Side-chain replacements in a minibinder against a fungal DRBM domain

Target, a DRBM domain-containing protein from Cantharellales: MPGTGRTYSAHVFGGYSRQLNNYIQSTRGRHTITWEEYPSGELHRLIWTVVIRVDGYPYGSGADYRKNIARDQAAMIALMTLGVIPVQYPY

Starting minibinder, 93 residues: MSELSEEQKEFLDQLLMVLFNILVLMGVEPKEIKELLKRLRKRVEKEAKKAGISKELVDAIIELVEEEAKKHDDFDEEFFEKIVEKARKKASQ

Folding the sequences together gives this model.
Amino acid sequence: MPGTGRTYSAHVFGGYSRQLNNYIQSTRGRHTITWEEYPSGELHRLIWTVVIRVDGYPYGSGADYRKNIARDQAAMIALMTLGVIPVQYPY
Amino acid sequence: MSELSEEQKEFLDQLLMVLFNILVLMGVEPKEIKELLKRLRKRVEKEAKKAGISKELVDAIIELVEEEAKKHDDFDEEFFEKIVEKARKKASQ
Repeated sequence: MPGTGRTYSAHVFGGYSRQLNNYIQSTRGRHTITWEEYPSGELHRLIWTVVIRVDGYPYGSGADYRKNIARDQAAMIALMTLGVIPVQYPY
Repeated sequence: MSELSEEQKEFLDQLLMVLFNILVLMGVEPKEIKELLKRLRKRVEKEAKKAGISKELVDAIIELVEEEAKKHDDFDEEFFEKIVEKARKKASQ
């Protein structure tokens, strides 16, 4: 099998943060959502990590040198964990 | 000897990419990663059933990924590709 060229960083094509916010609003405040954002990394380049918690539990995570991409990545995973979108990964 | 349908192969590829994304979660305690994977597993099993993938295969893949995460604090593309290949070999048995 030839190499896939797959990378571990997600290319998120937008809208997941908005979709997650819309979903949480639709629950009429029944769920507490928090966004944790922090820089990290060992090489001479910092990477942003975003963790989304729902009712105190981790539901999604993302990492990218661009914070907005890390946020959208985390939102995508959280939507999957919530069952709002299917388990899938855009390339 | 490929016994998996194209739909099954696509689902497994998607699952491994999702699990890999979770593993790059820096700064979260291992028990919290486990809690996320536990909740995600419920969704994965439901969707895998629709694709004709057994719960046993899903469990084996998730357990393999969880075990490899315990061994390493750092991940790179070679590590991810090794896990993907190992899981696909198990799925084709």

The site spanned the target's strand residues Y57 to A63, the helical face bearing I77, M80 and T81, and the loop from G83 to Y89. The binder met it with helices 1 and 2. All structures and outcomes here were computed, not measured. Every replacement was made in the binder, and the residues it is described as touching belong to the target.

1. The first mutant combined M17R in helix 1 with R43Q in helix 2. M17 had packed on Y89, and R43 on G83. The pair was predicted to favor complex formation strongly, and became the running best. R17 and Q43 kept the same partners, while the pose shifted and the binder's V44 left V87. These contacts did not explain the gain or assign it to either replacement.

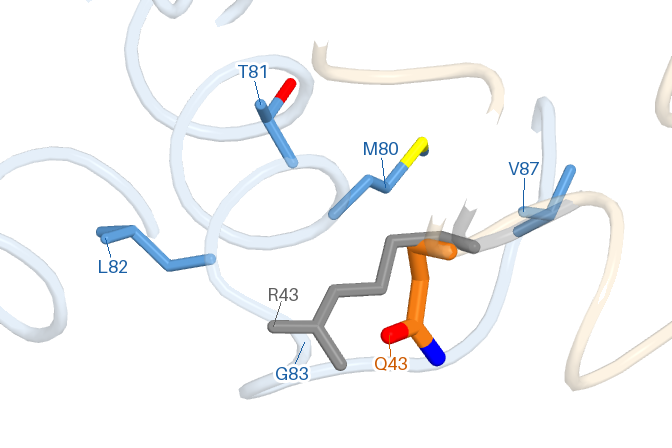
R43Q near target M80, T81 and G83, with the old side chain gray, the new one orange and target residues blue. Dashes in these pictures mark polar contacts in a single prediction; a bond that most other predictions lack is treated as absent in the text.

2. L25Q and E47I came next. L25, in helix 1, had lain on the strand at S61, G62 and A63; E47, in helix 2, had touched P86 and V87 and hydrogen-bonded to the V87 backbone. Judged against the running best, the modelled hold was far looser. No reliable pose emerged. Glutamine may have been too polar for the strand patch, and an isoleucine side chain cannot hydrogen-bond.

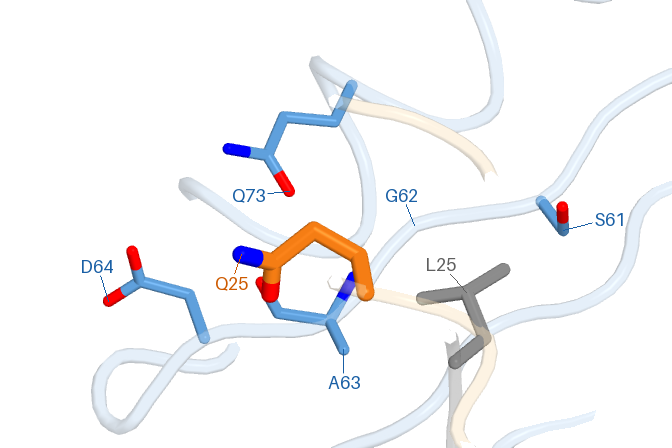
L25Q overlaid on the earlier pose, beside target S61, G62 and A63.

3. I33F and R39K both altered helix 2. I33 had no consistent partner, whereas R39 had rested on Y57 and Y59. With both adopted, the target was expected to be held much more weakly. The binder's placement became uncertain. Lysine keeps the charge but lacks the flat guanidinium that suits aromatic rings, though the bulkier F33 could equally have disturbed the binder's own packing.

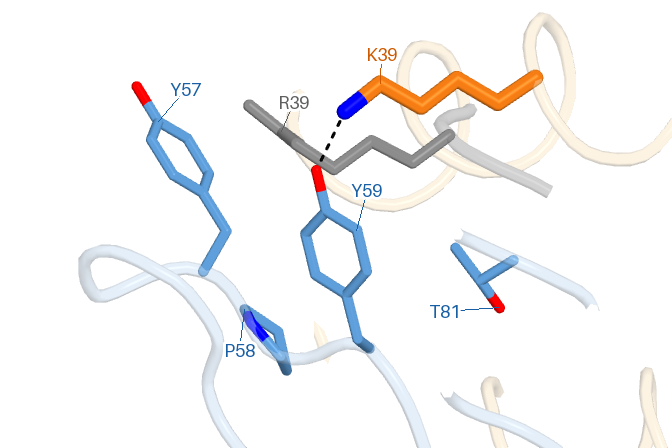
R39K beside target Y57, P58 and Y59.

4. E32T replaced a helix 2 salt bridge to R53, and E47K replaced the glutamate bonded to the V87 backbone. Much weaker binding was computed, with no dependable pose. Threonine is a poor helix former, and lysine cannot accept a hydrogen bond as glutamate does; either might have mattered.

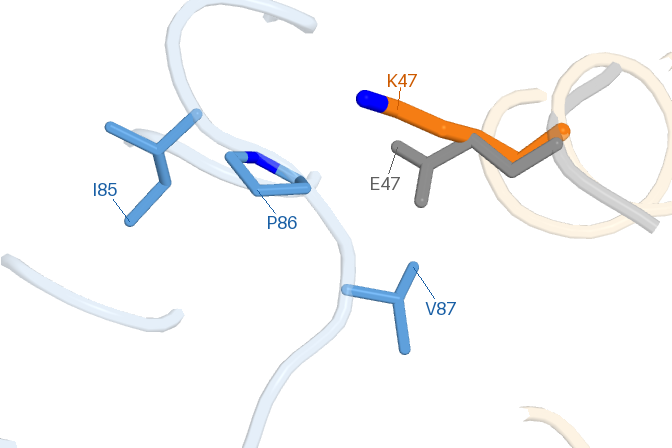
E47K overlaid on the earlier pose, beside target I85, P86 and V87.

5. V18H was paired with E32Q. V18, in helix 1, had packed against M80 and Y89, and E32 had paired with R53. Adding these replacements was predicted to make binding far weaker. The complex could not be placed with confidence. A polar ring plausibly fitted badly in valine's greasy niche, although the effect of Q32 was not separated out.

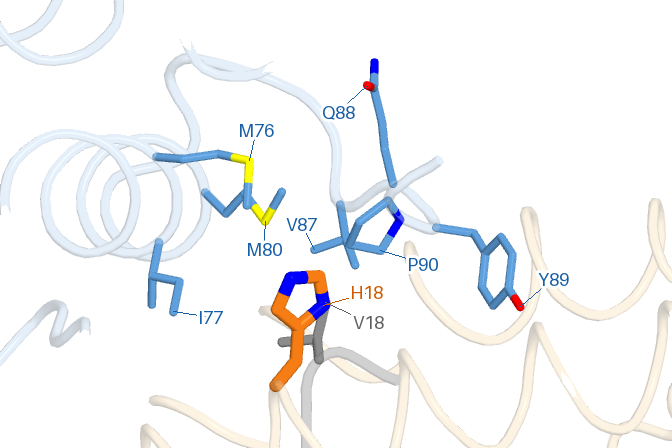
V18H among target I77, M80 and Y89.

6. E32A changed the partner of R53, and F80K changed a helix 4 residue with no steady target contact. With both made, the modelled binder gripped more tightly, and this mutant became the running best. A32 packed on P58, and K80 still had no regular partner. The binder's V28 gained Y38, while its E29 approached the like-charged E36. The salt bridge was evidently dispensable here, perhaps offset by the new packing, but K80 could have contributed indirectly.

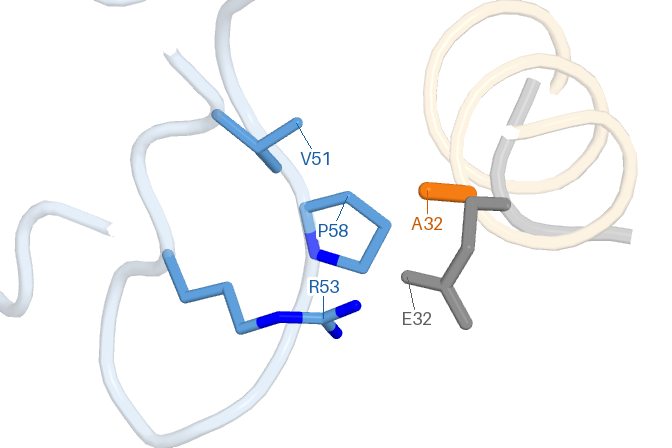
E32A near target V51, R53 and P58.

7. V18G and L36D replaced two hydrophobic residues. V18 had touched M80 and Y89; L36, in helix 2, had covered P58, Y59, G60 and I77. The pair was predicted to disfavor complex formation severely. No credible pose remained. Glycine probably left a hollow and loosened the helix, while aspartate would have brought charge into a largely nonpolar patch.

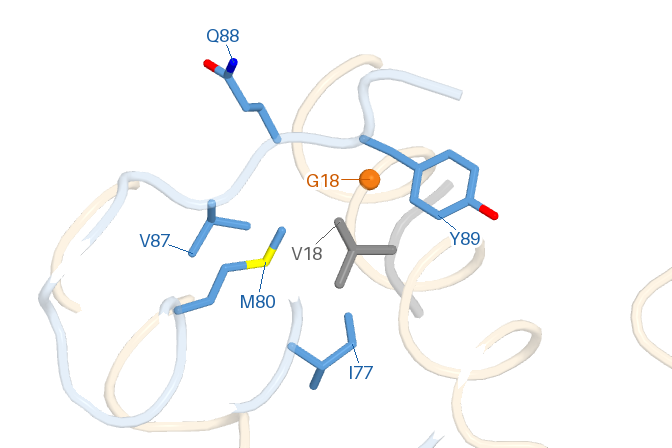
V18G overlaid on the earlier pose, near target I77, M80 and Y89.

8. Q14N came with the reversion A32E. Q14, in helix 1, had packed on Q88 and hydrogen-bonded to the Y89 backbone; A32 had touched P58. The predicted hold was neither firmer nor looser, so the running best stood. N14 kept those contacts and added V87, which the binder's F11 also reached. E32 regained R53, while the binder's V28 left Y38 and its E29 drew away from E36. Gains and losses may have cancelled.

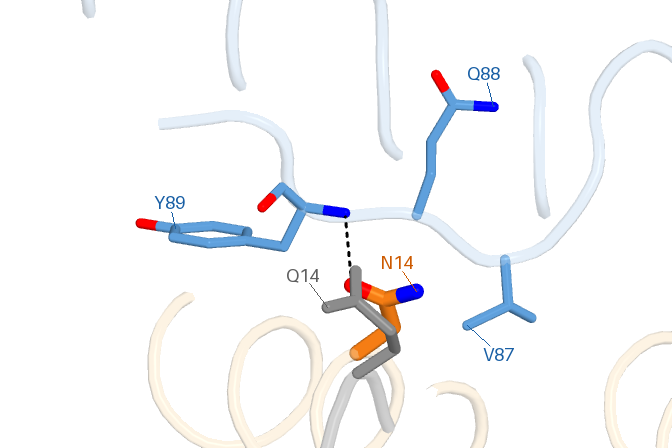
Q14N beside target V87, Q88 and Y89.

9. L25R accompanied the reversion Q43R. L25 had covered T49, S61, G62 and A63, and Q43 had touched T81 and G83. With these adopted, the target was expected to be held more weakly. R25 only grazed A63. R43 kept its packing and added hydrogen bonds to the T81 and L82 backbone, and the binder's M26 reached S61. Lost coverage of the strand may have outweighed those additions.

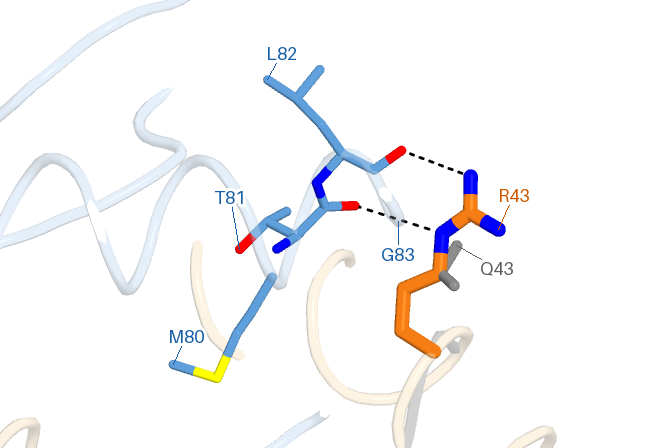
Q43R beside target M80, T81, L82 and G83.

10. L25V and I33V shortened two side chains. L25 had spanned T49 and S61 to A63, while I33 had just brushed S61. The computed result was weaker binding. V25 kept T49, S61 and G62 but lost A63, and V33 had no stable contact. Hydrophobic character alone seemed insufficient at position 25, where leucine's reach probably helped.

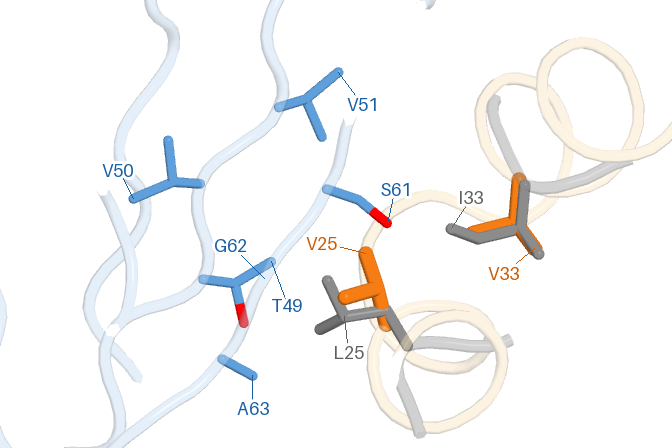
L25V and I33V near target T49, S61, G62 and A63.

11. E29H was combined with R39D. E29, in the loop after helix 1, had hydrogen-bonded to Y38 and packed on Y38 and V51, close to E36; R39 had lain on Y57 and Y59. The changes were predicted to weaken binding greatly, and the pose was unresolved. Any relief of repulsion from E36 was perhaps outweighed by disturbing the Y38 bond or by aspartate's short reach toward the tyrosines.

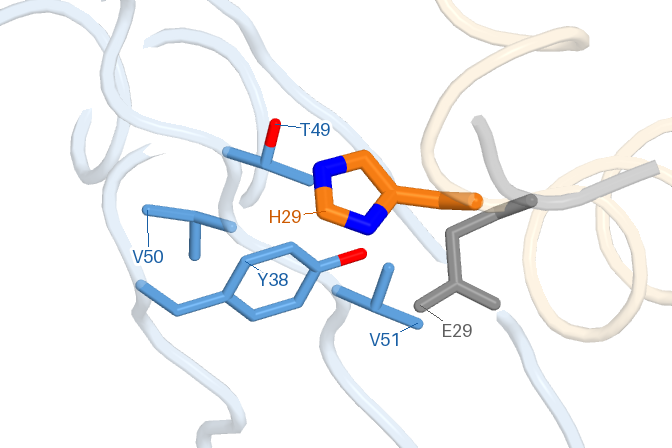
E29H overlaid on the earlier pose, near target Y38, T49 and V51.

12. Q14T and L40N followed. Q14 had engaged Q88 and the Y89 backbone, and L40, in helix 2, had packed on M80. Once they were made, the predicted grip was far looser than that of the running best. No trustworthy arrangement was found. Threonine may have missed the backbone bond, and asparagine is a poor partner for methionine.

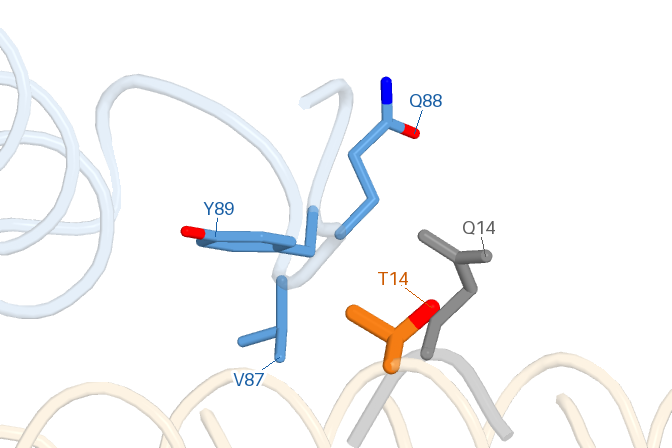
Q14T overlaid on the earlier pose, beside target V87, Q88 and Y89.

13. L36M and L40T changed leucines a helical turn apart, one on P58 to G60 and I77, the other on M80. In the prediction, they strongly disfavored complex formation. The binder had no well-defined placement. Methionine preserves hydrophobicity, so leucine's branched shape may have mattered, or the smaller, polar T40 may have sufficed to spoil the fit.

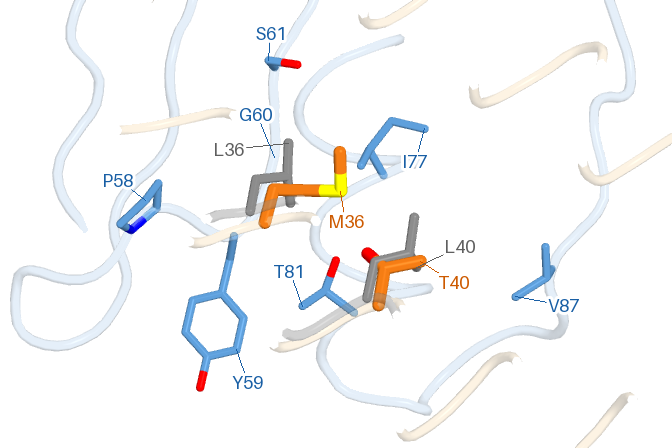
L36M and L40T overlaid on the earlier pose, near target P58, Y59, G60 and I77.

14. V18L lengthened the residue on M80 and Y89, and E47D shortened the one on P86 and V87. Against the running best, the modelled hold was much looser. The pose shifted: L18 touched Y89 and P90, and D47 hydrogen-bonded to Y89. The binder's Q14 lost its Y89 backbone bond, and its R17 and N21 stopped packing there, though F11 reached Y89 and N21 found S61 and I77. The changed lengths apparently upset the fit along the target loop.

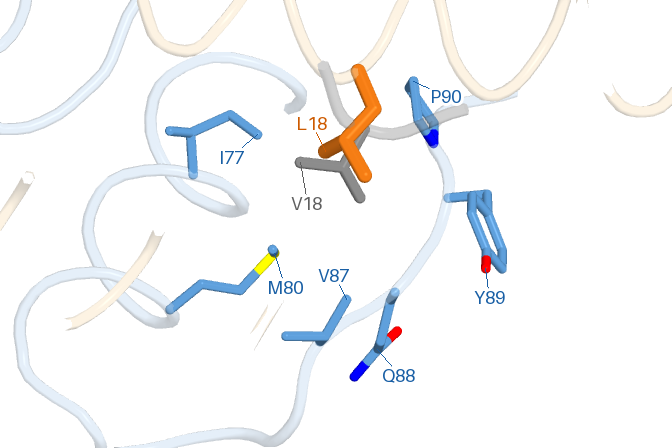
V18L among target M80, Y89 and P90.

15. A32V was tested with E47D. A32 had touched P58, and E47 had bonded to the V87 backbone. The target was expected to be held far more weakly, and no convincing pose appeared. The repeated loss with D47 suggested that aspartate was too short, although it was never tested alone and valine suits helices less than alanine does.

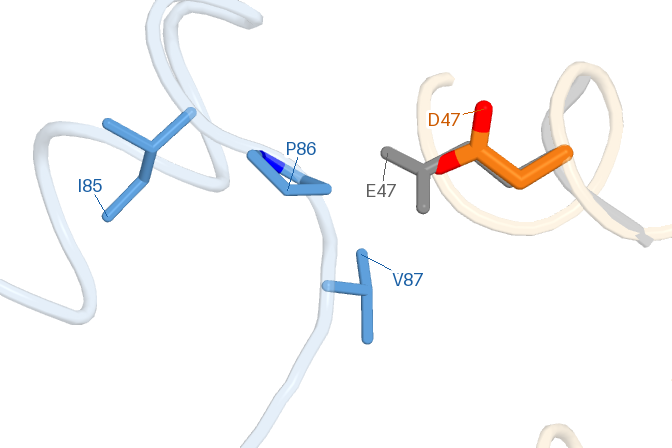
E47D overlaid on the earlier pose, beside target I85, P86 and V87.

16. V28A trimmed the helix 1 residue on Y38, and R39E reversed the charge on Y57 and Y59. Computed binding was much weaker, without a settled pose. Lysine, aspartate and glutamate at position 39 had now all accompanied large losses, consistent with a preference for arginine, though reduced packing on Y38 may have contributed here.

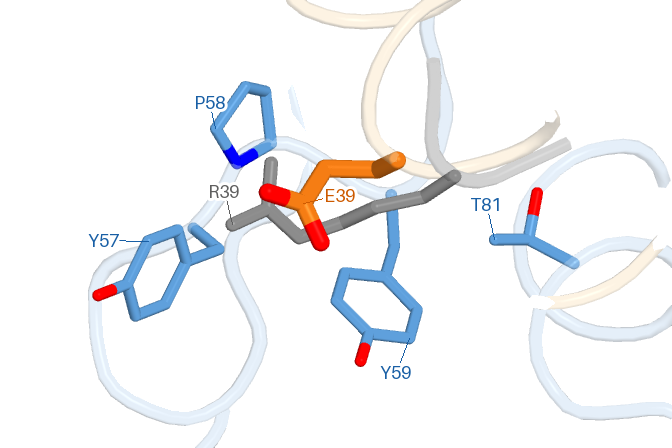
R39E beside target Y57, P58 and Y59.

17. L36R was joined by E47Q. L36 had packed on P58 to G60 and I77, and E47 on P86 and V87. Adding both was predicted to make binding much weaker. The docking geometry was left in doubt. Glutamine preserves glutamate's length and hydrogen bonding, so a long, charged arginine in leucine's nonpolar seat was the likelier cause.

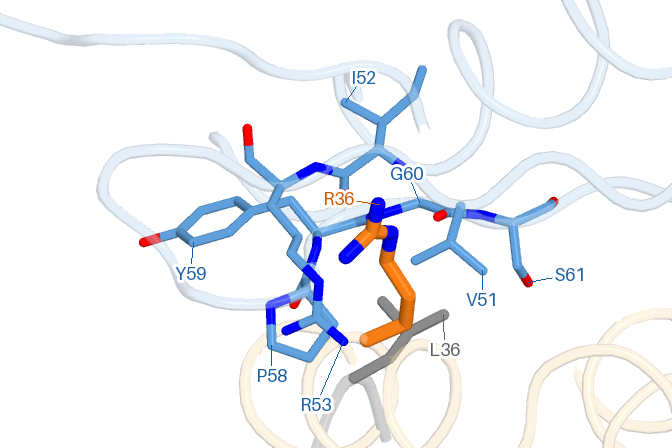
L36R overlaid on the earlier pose, near target R53, P58, Y59 and G60.

18. V18Q and L25T put polar groups into helix 1, where V18 had met M80 and Y89, and L25 had covered T49 and S61 to A63. The modelled binder gripped far more loosely and had no reliable pose. As with earlier replacements at these positions, both size and nonpolar character seemed to matter.

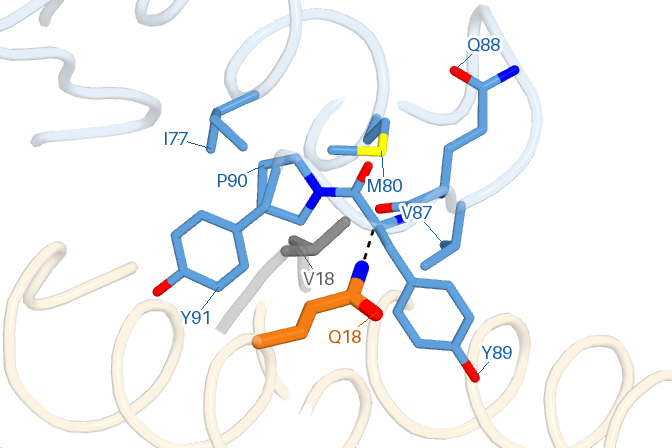
V18Q among target I77, M80 and Y89.

19. Q14N and E47Q changed the residues bonded to the backbones of Y89 and V87, respectively. The pair was predicted to favor complex formation and became the running best. N14 retained Q88 and the Y89 bond and added V87; Q47 retained all of glutamate's contacts. Closer packing by N14, or a neutral amide being easier to bury at position 47, might explain the gain. Neither replacement was isolated.

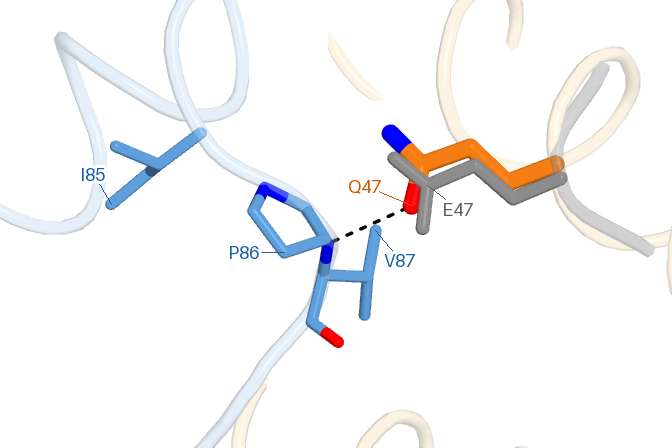
E47Q beside target I85, P86 and V87.

Mutant 19 was the best overall, carrying Q14N, M17R, E32A, R43Q, E47Q and F80K. Its interface was confidently modelled, and its predicted binding was far better than that of the starting design.

Final sequence: MSELSEEQKEFLDNLLRVLFNILVLMGVEPKAIKELLKRLRKQVEKQAKKAGISKELVDAIIELVEEEAKKHDDFDEEFKEKIVEKARKKASQ

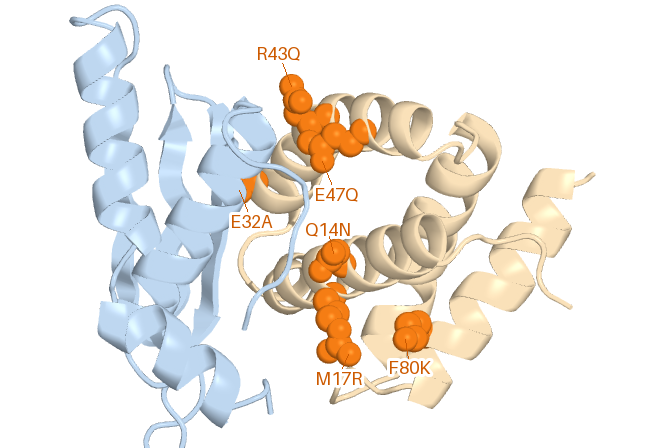
The final complex, with the target pale blue, the binder pale orange and side chains differing from the start as orange spheres.

The predictions favored a closely fitted hydrophobic center: binder V18 on target M80 and Y89, L25 across the strands at T49, G62 and A63, L36 on P58 to G60 and I77, and L40 on M80. Around it they favored binder R39 on target Y57 and Y59, a small A32 beside P58, and Q43 on T81 and G83. Along the target loop, the preferred design used the binder's N14 and Q47 for backbone hydrogen bonds, with R17 and N21 against Y89.

Since replacements came in pairs, these preferences remained inferences. The predictions argued against charge, polarity or altered shape in the hydrophobic center, against replacing R39, and against a short, nonpolar or positive side chain at position 47. Restoring a salt bridge or adding hydrogen bonds did not by itself guarantee better predicted binding.